Substitutions in a minibinder against a nuclear transport factor 2 family protein

The binder covered a largely helical surface of its target, a nuclear transport factor 2 family protein from Pseudomonadota. The surface was rich in leucines and aromatic residues, with a few polar side chains among them. The 91-residue minibinder met it mainly through its first and third helices and the adjoining loops.

Target sequence: MTGPSEAMTPRLLQQGLERYLQVFTRLHLGLQGLDDCLTEQVEFRDPFNHVQGRAAVQRVLQHFIEHVSEPRFVIQHCAWSGSLCFVRWDFSGVVKGLGDWRFPGVSELLFDEQGRVLRHLDHWDAGTHFYSRLPLLGWLNRTLVARLTAVPQPPYKADE

Starting binder sequence: LLESLSPEDVDKLAAVVARALALGRPLTKKEIKKTKKELARIFAEGAGEEAGEEEVKAEIERLADQLIKDLHIPQAFMVKDPDEEEEEEEQ

Here is the predicted structure of the unmutated complex.
Amino acid sequence: MTGPSEAMTPRLLQQGLERYLQVFTRLHLGLQGLDDCLTEQVEFRDPFNHVQGRAAVQRVLQHFIEHVSEPRFVIQHCAWSGSLCFVRWDFSGVVKGLGDWRFPGVSELLFDEQGRVLRHLDHWDAGTHFYSRLPLLGWLNRTLVARLTAVPQPPYKADE
Amino acid sequence: LLESLSPEDVDKLAAVVARALALGRPLTKKEIKKTKKELARIFAEGAGEEAGEEEVKAEIERLADQLIKDLHIPQAFMVKDPDEEEEEEEQ
Repeated sequence: MTGPSEAMTPRLLQQGLERYLQVFTRLHLGLQGLDDCLTEQVEFRDPFNHVQGRAAVQRVLQHFIEHVSEPRFVIQHCAWSGSLCFVRWDFSGVVKGLGDWRFPGVSELLFDEQGRVLRHLDHWDAGTHFYSRLPLLGWLNRTLVARLTAVPQPPYKADE
Repeated sequence: LLESLSPEDVDKLAAVVARALALGRPLTKKEIKKTKKELARIFAEGAGEEAGEEEVKAEIERLADQLIKDLHIPQAFMVKDPDEEEEEEEQ
């Protein structure tokens, strides 16, 4: 059993998670409360960006809401491993050029002792839900994926 | 024309696209011109047949242009330098 010096208490972790998720469930309305949820050195990664620092995360999320209309995250499950939380969500929104944009994903969130986010890594299938929908890049992506699905390893697919 | 591309041709297209996306930023005007030429060369190799060359040339140009346009969409989600944004407006 680890002491509290290197791990957050369950109460602080849960409070930190709830504050942070509220930003994302209200992302359509802006980024209120975001800075209070983040450590100064926060790391953020999604399929398009990999940045560090509060200001950089603010820019990434502001950029996102400028390009996605009516963004909505529905939280499905949360699972804790120490100060690390995996959040399963469903996203929906509208992107110019793509139209309706919806997909499931998982955020890997690491919290500090005060319940602030040290690291936020988004895991979702950009190939299926983004690149495959582009006019020509979509065709290219589907063509390459088809080669992998046609490999004669019947029940096993290592990369999908 | 896309139907005529060999797997090797598709691999060449994928390599060009992967290189462009790996930059983690939008292409500059100079890089767009270089990339478009490279894409057009690959499409031309894939066409094989030169009969009806005007229509084939136009199709090659259209496909290369379309692939460049497609690359801008994921790059629009990347945080970019303000100076680079101003350069894109000039195009």

All structures and effects described here came from computation, and none was measured in an experiment. Each design was made from the best one so far, called the template, and compared with it.

The first design changed I to F at position 73, in the binder's third helix, where isoleucine lay against target F130 and L134. Predicted binding was essentially unchanged, and the starting sequence remained the template. Phenylalanine kept both partners and reached target L98, while contacts elsewhere were both gained and lost. The site apparently had room for a larger hydrophobic group without rewarding it.

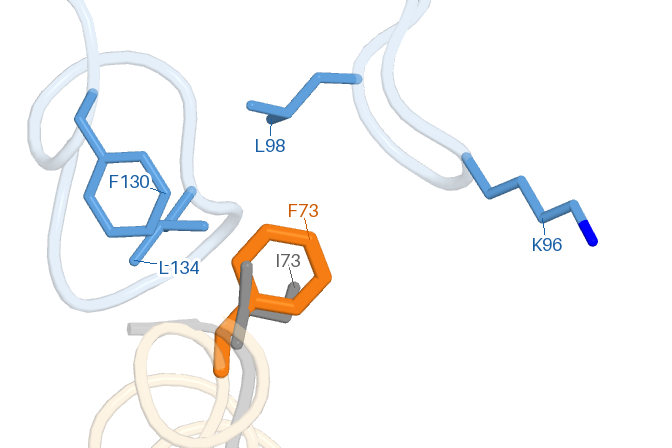
I to F at position 73 beside target K96, L98, F130 and L134, with the old side chain gray, the new one orange and target residues blue. These views use one predicted model apiece and draw its polar contacts as dashes; only those that persist from model to model count as bonds in the text.

The next design combined V to I at position 17, in the first helix, with L to W at position 71, in the third. Both original residues touched target L137, and the valine also met L140. Predicted affinity was lower. Binder I17 retained only L137, which W71 merely grazed. Larger side chains may have fitted poorly around this target leucine, though neither substitution was tested alone.

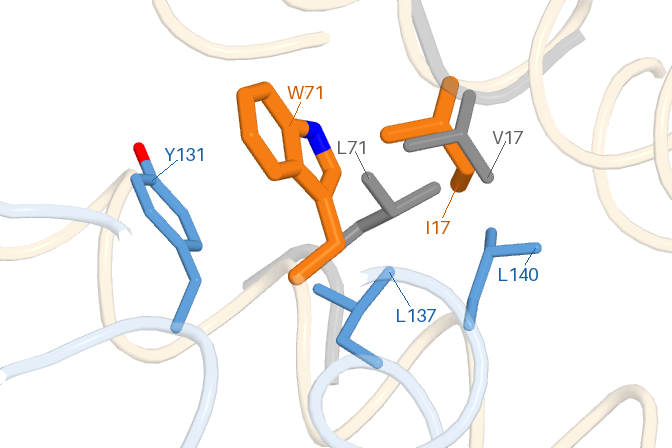
V to I at position 17 and L to W at position 71, with target Y131, L137 and L140.

Q to F at position 66 was paired with V to Q at position 79. The third-helix glutamine had rested on target P135 and L136, while the valine, in the following loop, touched target V60 and made a backbone hydrogen bond to N49. Predicted binding was greatly reduced. Binder F66 kept only L136, and Q79 lost both the hydrogen bond and V60. Loosening of this loop was a plausible cause, although contacts with target L136 and W139 also disappeared elsewhere.

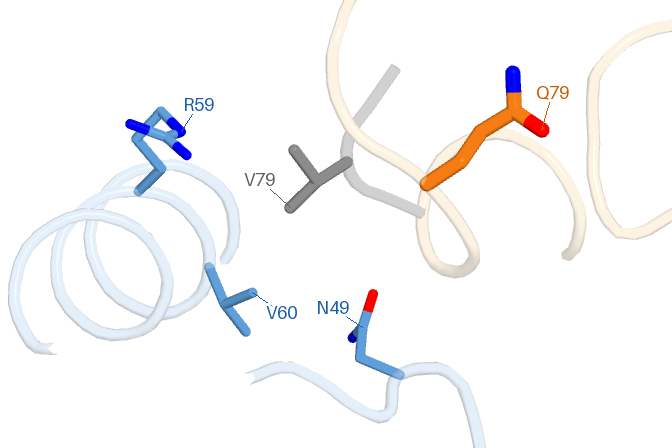
V to Q at position 79, with target N49, R59 and V60.

Another design changed D to P at position 70. This third-helix aspartate lay against target residues L134 through L137 and hydrogen-bonded to the backbone of L136 and L137. The substitution was predicted to impair binding severely, and the binder could no longer be placed reliably. A carboxylate suits the exposed backbone NH groups at the start of a helix, as on the target here. Proline's side chain cannot accept those bonds, and it may also have distorted the binder's own helix.

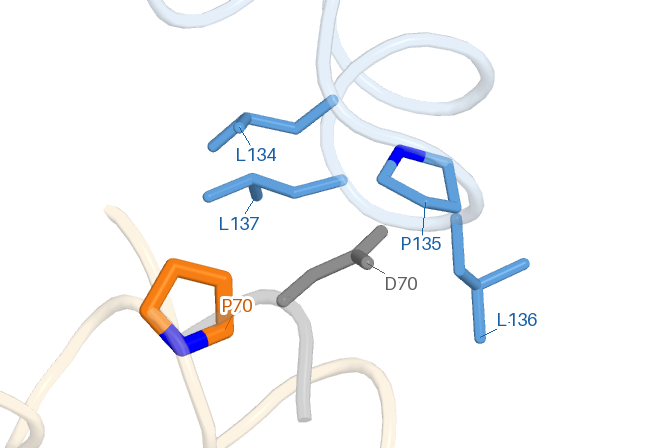
D to P at position 70, with target L134, P135, L136 and L137.

R to H at position 25 came together with A to S at position 76. The arginine sat in a loop without consistent target contact, and the third-helix alanine made a backbone hydrogen bond to target H63. Predicted affinity was higher, and this design became the template. Binder H25 likewise had no lasting partner, whereas S76 made backbone hydrogen bonds to both target H63 and H67. The added bond may have helped, but it did not persist in every later model, and the two substitutions were never separated.

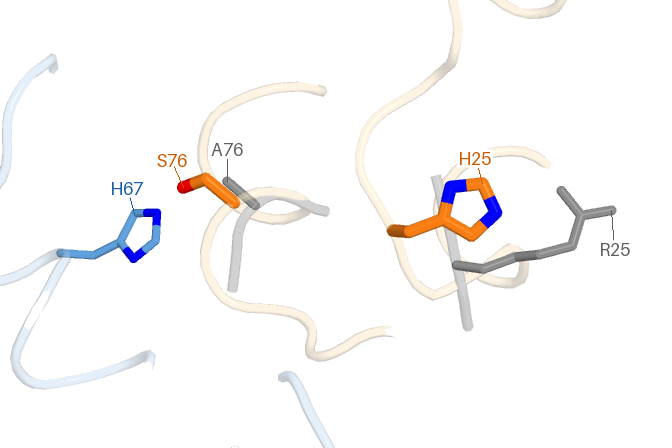
A to S at position 76 and R to H at position 25, with target H67.

On that template, P to A at position 74 replaced a third-helix proline that contacted target F48, F130 and Y131. Predicted binding was improved, and A74 was carried forward with H25 and S76. The alanine touched only F130, while binder A14 gained a contact with target L140. The smaller local footprint did not explain the gain. Alanine may have let the helix settle more comfortably than the rigid proline ring had.

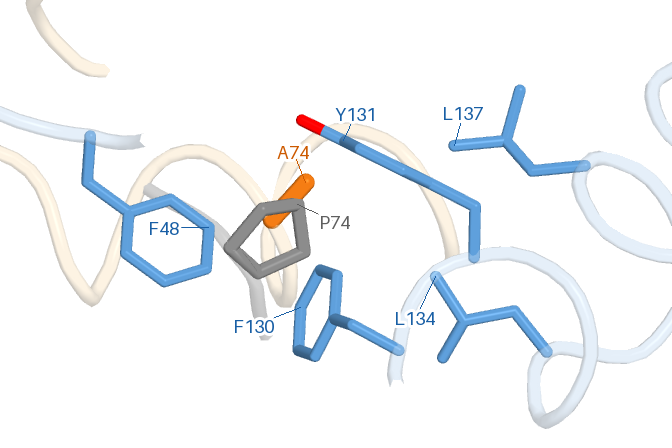
P to A at position 74, with target F48, F130, Y131, L134 and L137.

L to Y at position 2 was combined with F to N at position 77. The leucine, in the N-terminal loop, touched target W139, and the third-helix phenylalanine nestled among target F48, V95, W101 and F130. The pair was predicted to impair binding. Binder Y2 added target L136, but N77 kept only F48 and the backbone hydrogen bond to target N49. A small polar amide was probably a poor replacement for a ring in this hydrophobic pocket, though the tyrosine may have contributed.

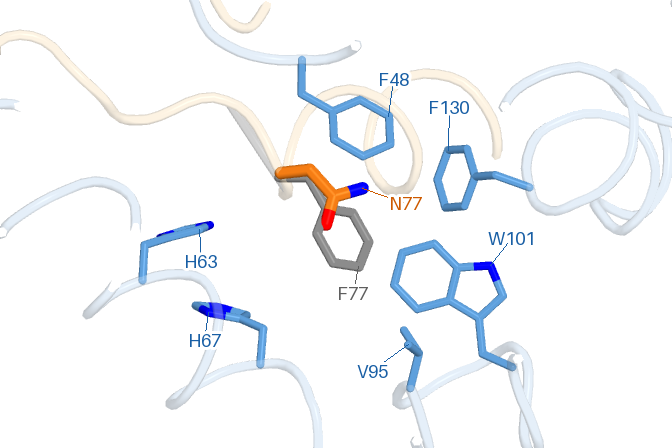
F to N at position 77, with target F48, V95, W101 and F130.

The following design carried D to I at position 11 and L to R at position 71. The first-helix aspartate formed a salt bridge with target R147, and the leucine only brushed target L137. Predicted affinity was much lower. Neither new residue held a target contact, and binder L5 and L13 both lost target W139. The broken salt bridge, a new positive charge near a hydrophobic patch, or both could have been responsible.

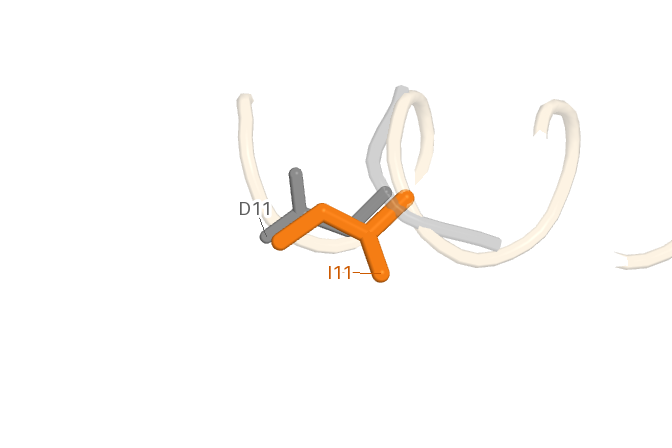
D to I at position 11, with the old binder overlaid on the new pose.

Within the first helix, A to L at position 14 accompanied L to Y at position 21. The original residues touched target L140 and Y131, respectively. Predicted binding was reduced. Binder L14 gained no new partner, Y21 made only glancing contact with Y131, and contacts shifted along the helix. The added bulk may have changed how the helix sat on the target.

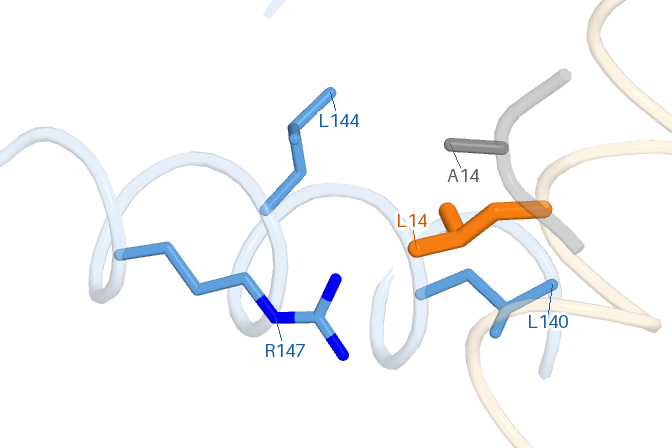
A to L at position 14, with target L140, L144 and R147.

D to E at position 70 replaced the aspartate that, in this template, touched target L134 and L137 and hydrogen-bonded to the backbone of L136 and L137. Predicted affinity stayed about the same, so the aspartate was retained. Glutamate preserved the hydrogen bonds and lay against all of L134 through L137. Together with the proline result, this suggested that a carboxylate on an intact helix mattered more than its exact reach.

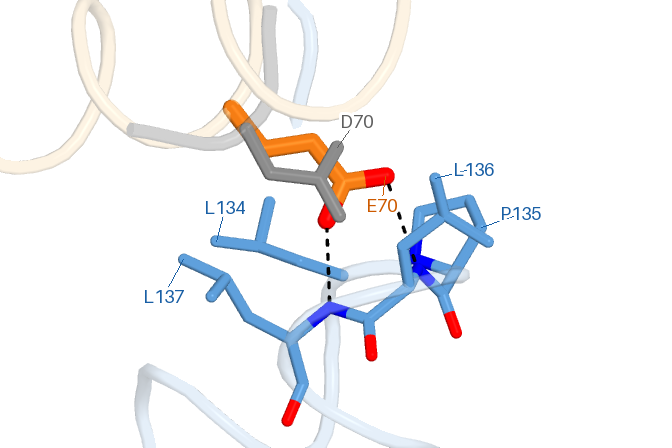
D to E at position 70, with target L134, P135, L136 and L137.

One helical turn away, L to P at position 67 replaced a leucine that contacted target L136 and L137. The result was lower predicted affinity. Proline kept only L136, while binder L63 lost that same partner and binder L5 lost target W139. Proline offers less hydrophobic reach and lacks the backbone NH that a helix uses, and either could have weakened the packing.

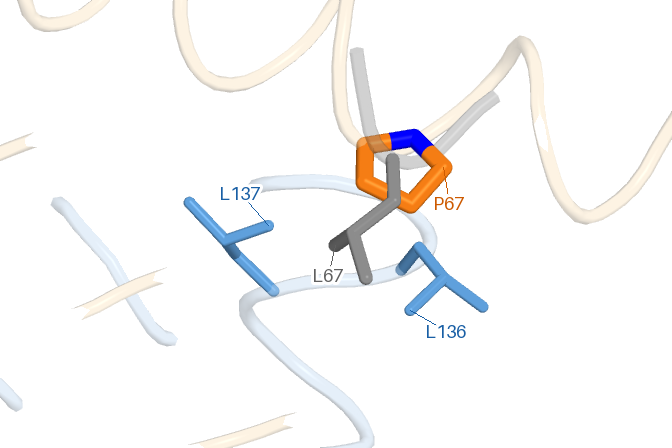
L to P at position 67, with target L136 and L137.

The substitution A to Y at position 74 replaced an alanine whose only partner was target F130. It was predicted to impair binding. Tyrosine touched target F48, F130 and Y131 and hydrogen-bonded to the backbone of P47, while binder L21 lost Y131. Both proline and tyrosine thus reached more of the target than alanine yet fared worse, suggesting that a small residue here let the surrounding interface fit better.

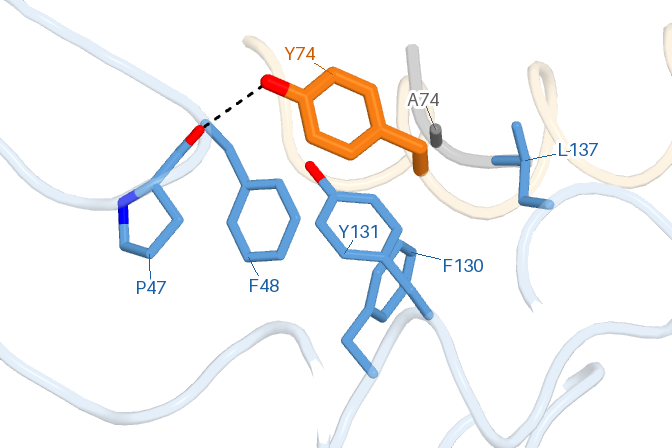
A to Y at position 74, with target P47, F48, F130, Y131 and L137.

L to F at position 2 and L to W at position 13 altered two leucines that touched target W139, from the N-terminal loop and the first helix. Predicted binding was sharply reduced. Binder F2 kept W139 and added target L136, but W13 had no stable contact, and binder V10 lost target T143. Tryptophan may have been too large for the space beside W139, although its effect was not isolated.

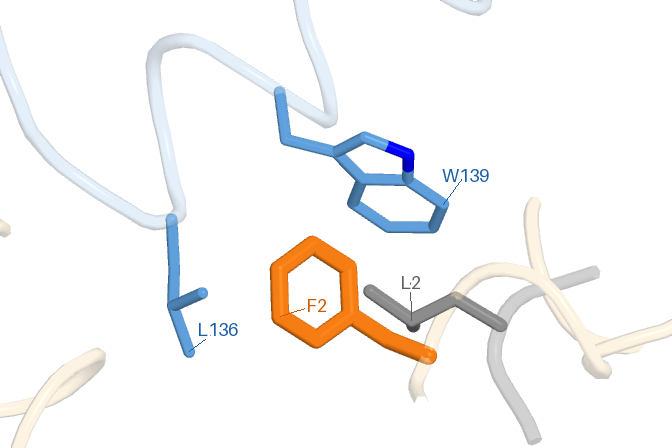
L to F at position 2, with target L136 and W139.

A to P at position 14 was tested with V to L at position 79. The alanine touched target L140, and the valine lay against target V60 and H63 with a backbone hydrogen bond to N49. This design had lower predicted affinity. Binder L79 kept those interactions and added target R59. Binder P14 shifted to target L144, and nearby L5, V10 and V17 each lost a contact. The pattern pointed toward proline disturbing the first helix, without clearing the leucine.

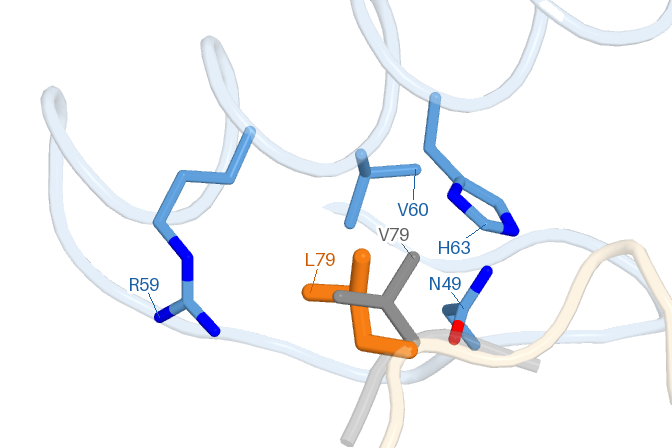
V to L at position 79, with target N49, R59, V60 and H63.

V to T at position 79 changed only that loop valine, beside target N49, V60 and H63. Predicted binding was effectively unchanged, and the template kept valine. Threonine preserved the valine's contacts and added a hydrogen bond to N49, while binder P82 lost target R59. Its similar branched shape probably maintained the fit, with no evident net gain from the hydroxyl.

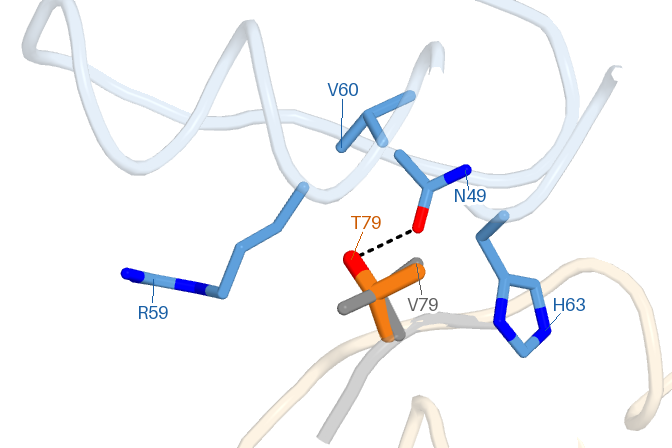
V to T at position 79, with target N49, R59, V60 and H63.

L to N at position 5 was combined with L to D at position 13. These leucines, in the N-terminal loop and first helix, both rested against target W139. Predicted affinity was far lower, and modelling gave no dependable arrangement of the complex from which to read contacts. An amide and a charged carboxylate were probably ill suited to covering the tryptophan's hydrophobic face.

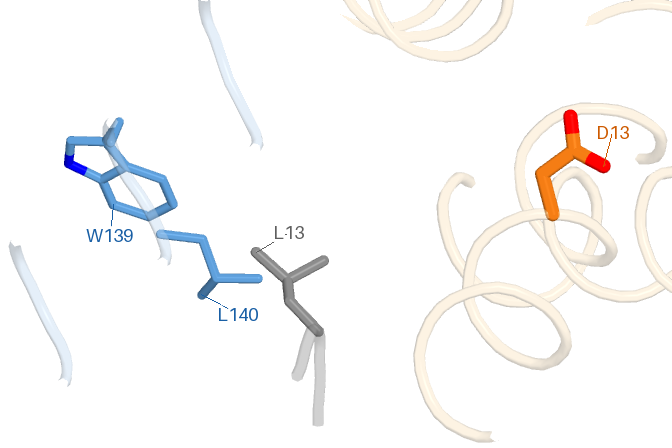
L to D at position 13, overlaid on the template's pose, with target W139 and L140.

The best design overall carried R to H at position 25, P to A at position 74 and A to S at position 76. Its predicted affinity was much higher than that of the starting binder, and its interface was modelled with confidence.

Final binder sequence: LLESLSPEDVDKLAAVVARALALGHPLTKKEIKKTKKELARIFAEGAGEEAGEEEVKAEIERLADQLIKDLHIAQSFMVKDPDEEEEEEEQ

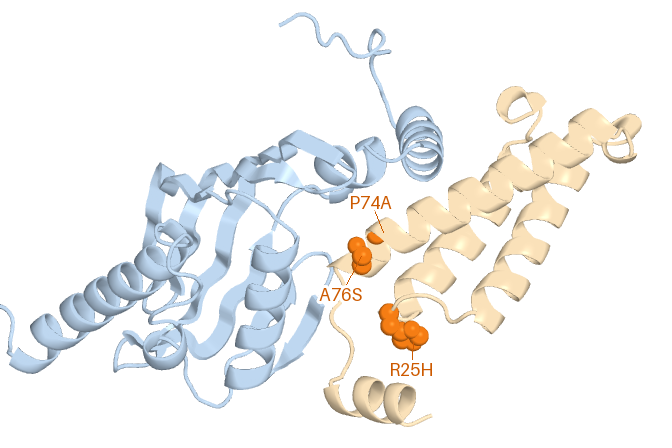
The final complex, with the target pale blue, the binder pale orange and side chains that differ from the start as orange spheres.

The predictions favored a binder that covered target L136, L137, W139 and L140 with aliphatic side chains of modest size: leucines at positions 2, 5, 13, 63 and 67, valines at 10 and 17, and alanine at 14. They also favored phenylalanine at 77 for the pocket formed by target F48, V95, W101 and F130, and aspartate at 11 opposite target R147. Most of these preferences rested on modelled contacts or paired substitutions.

Single substitutions gave firmer guidance. Binder position 70 suited either aspartate or glutamate for bonding to the target backbone, 73 accepted isoleucine or phenylalanine, 74 did best as alanine, and 79 accepted valine or threonine with its backbone bond to target N49 intact. The predictions argued against introducing proline into the contacting helices, placing polar residues against target W139 or in the aromatic pocket, and adding bulk at binder position 74 or, less certainly, at 13, 14 and 71.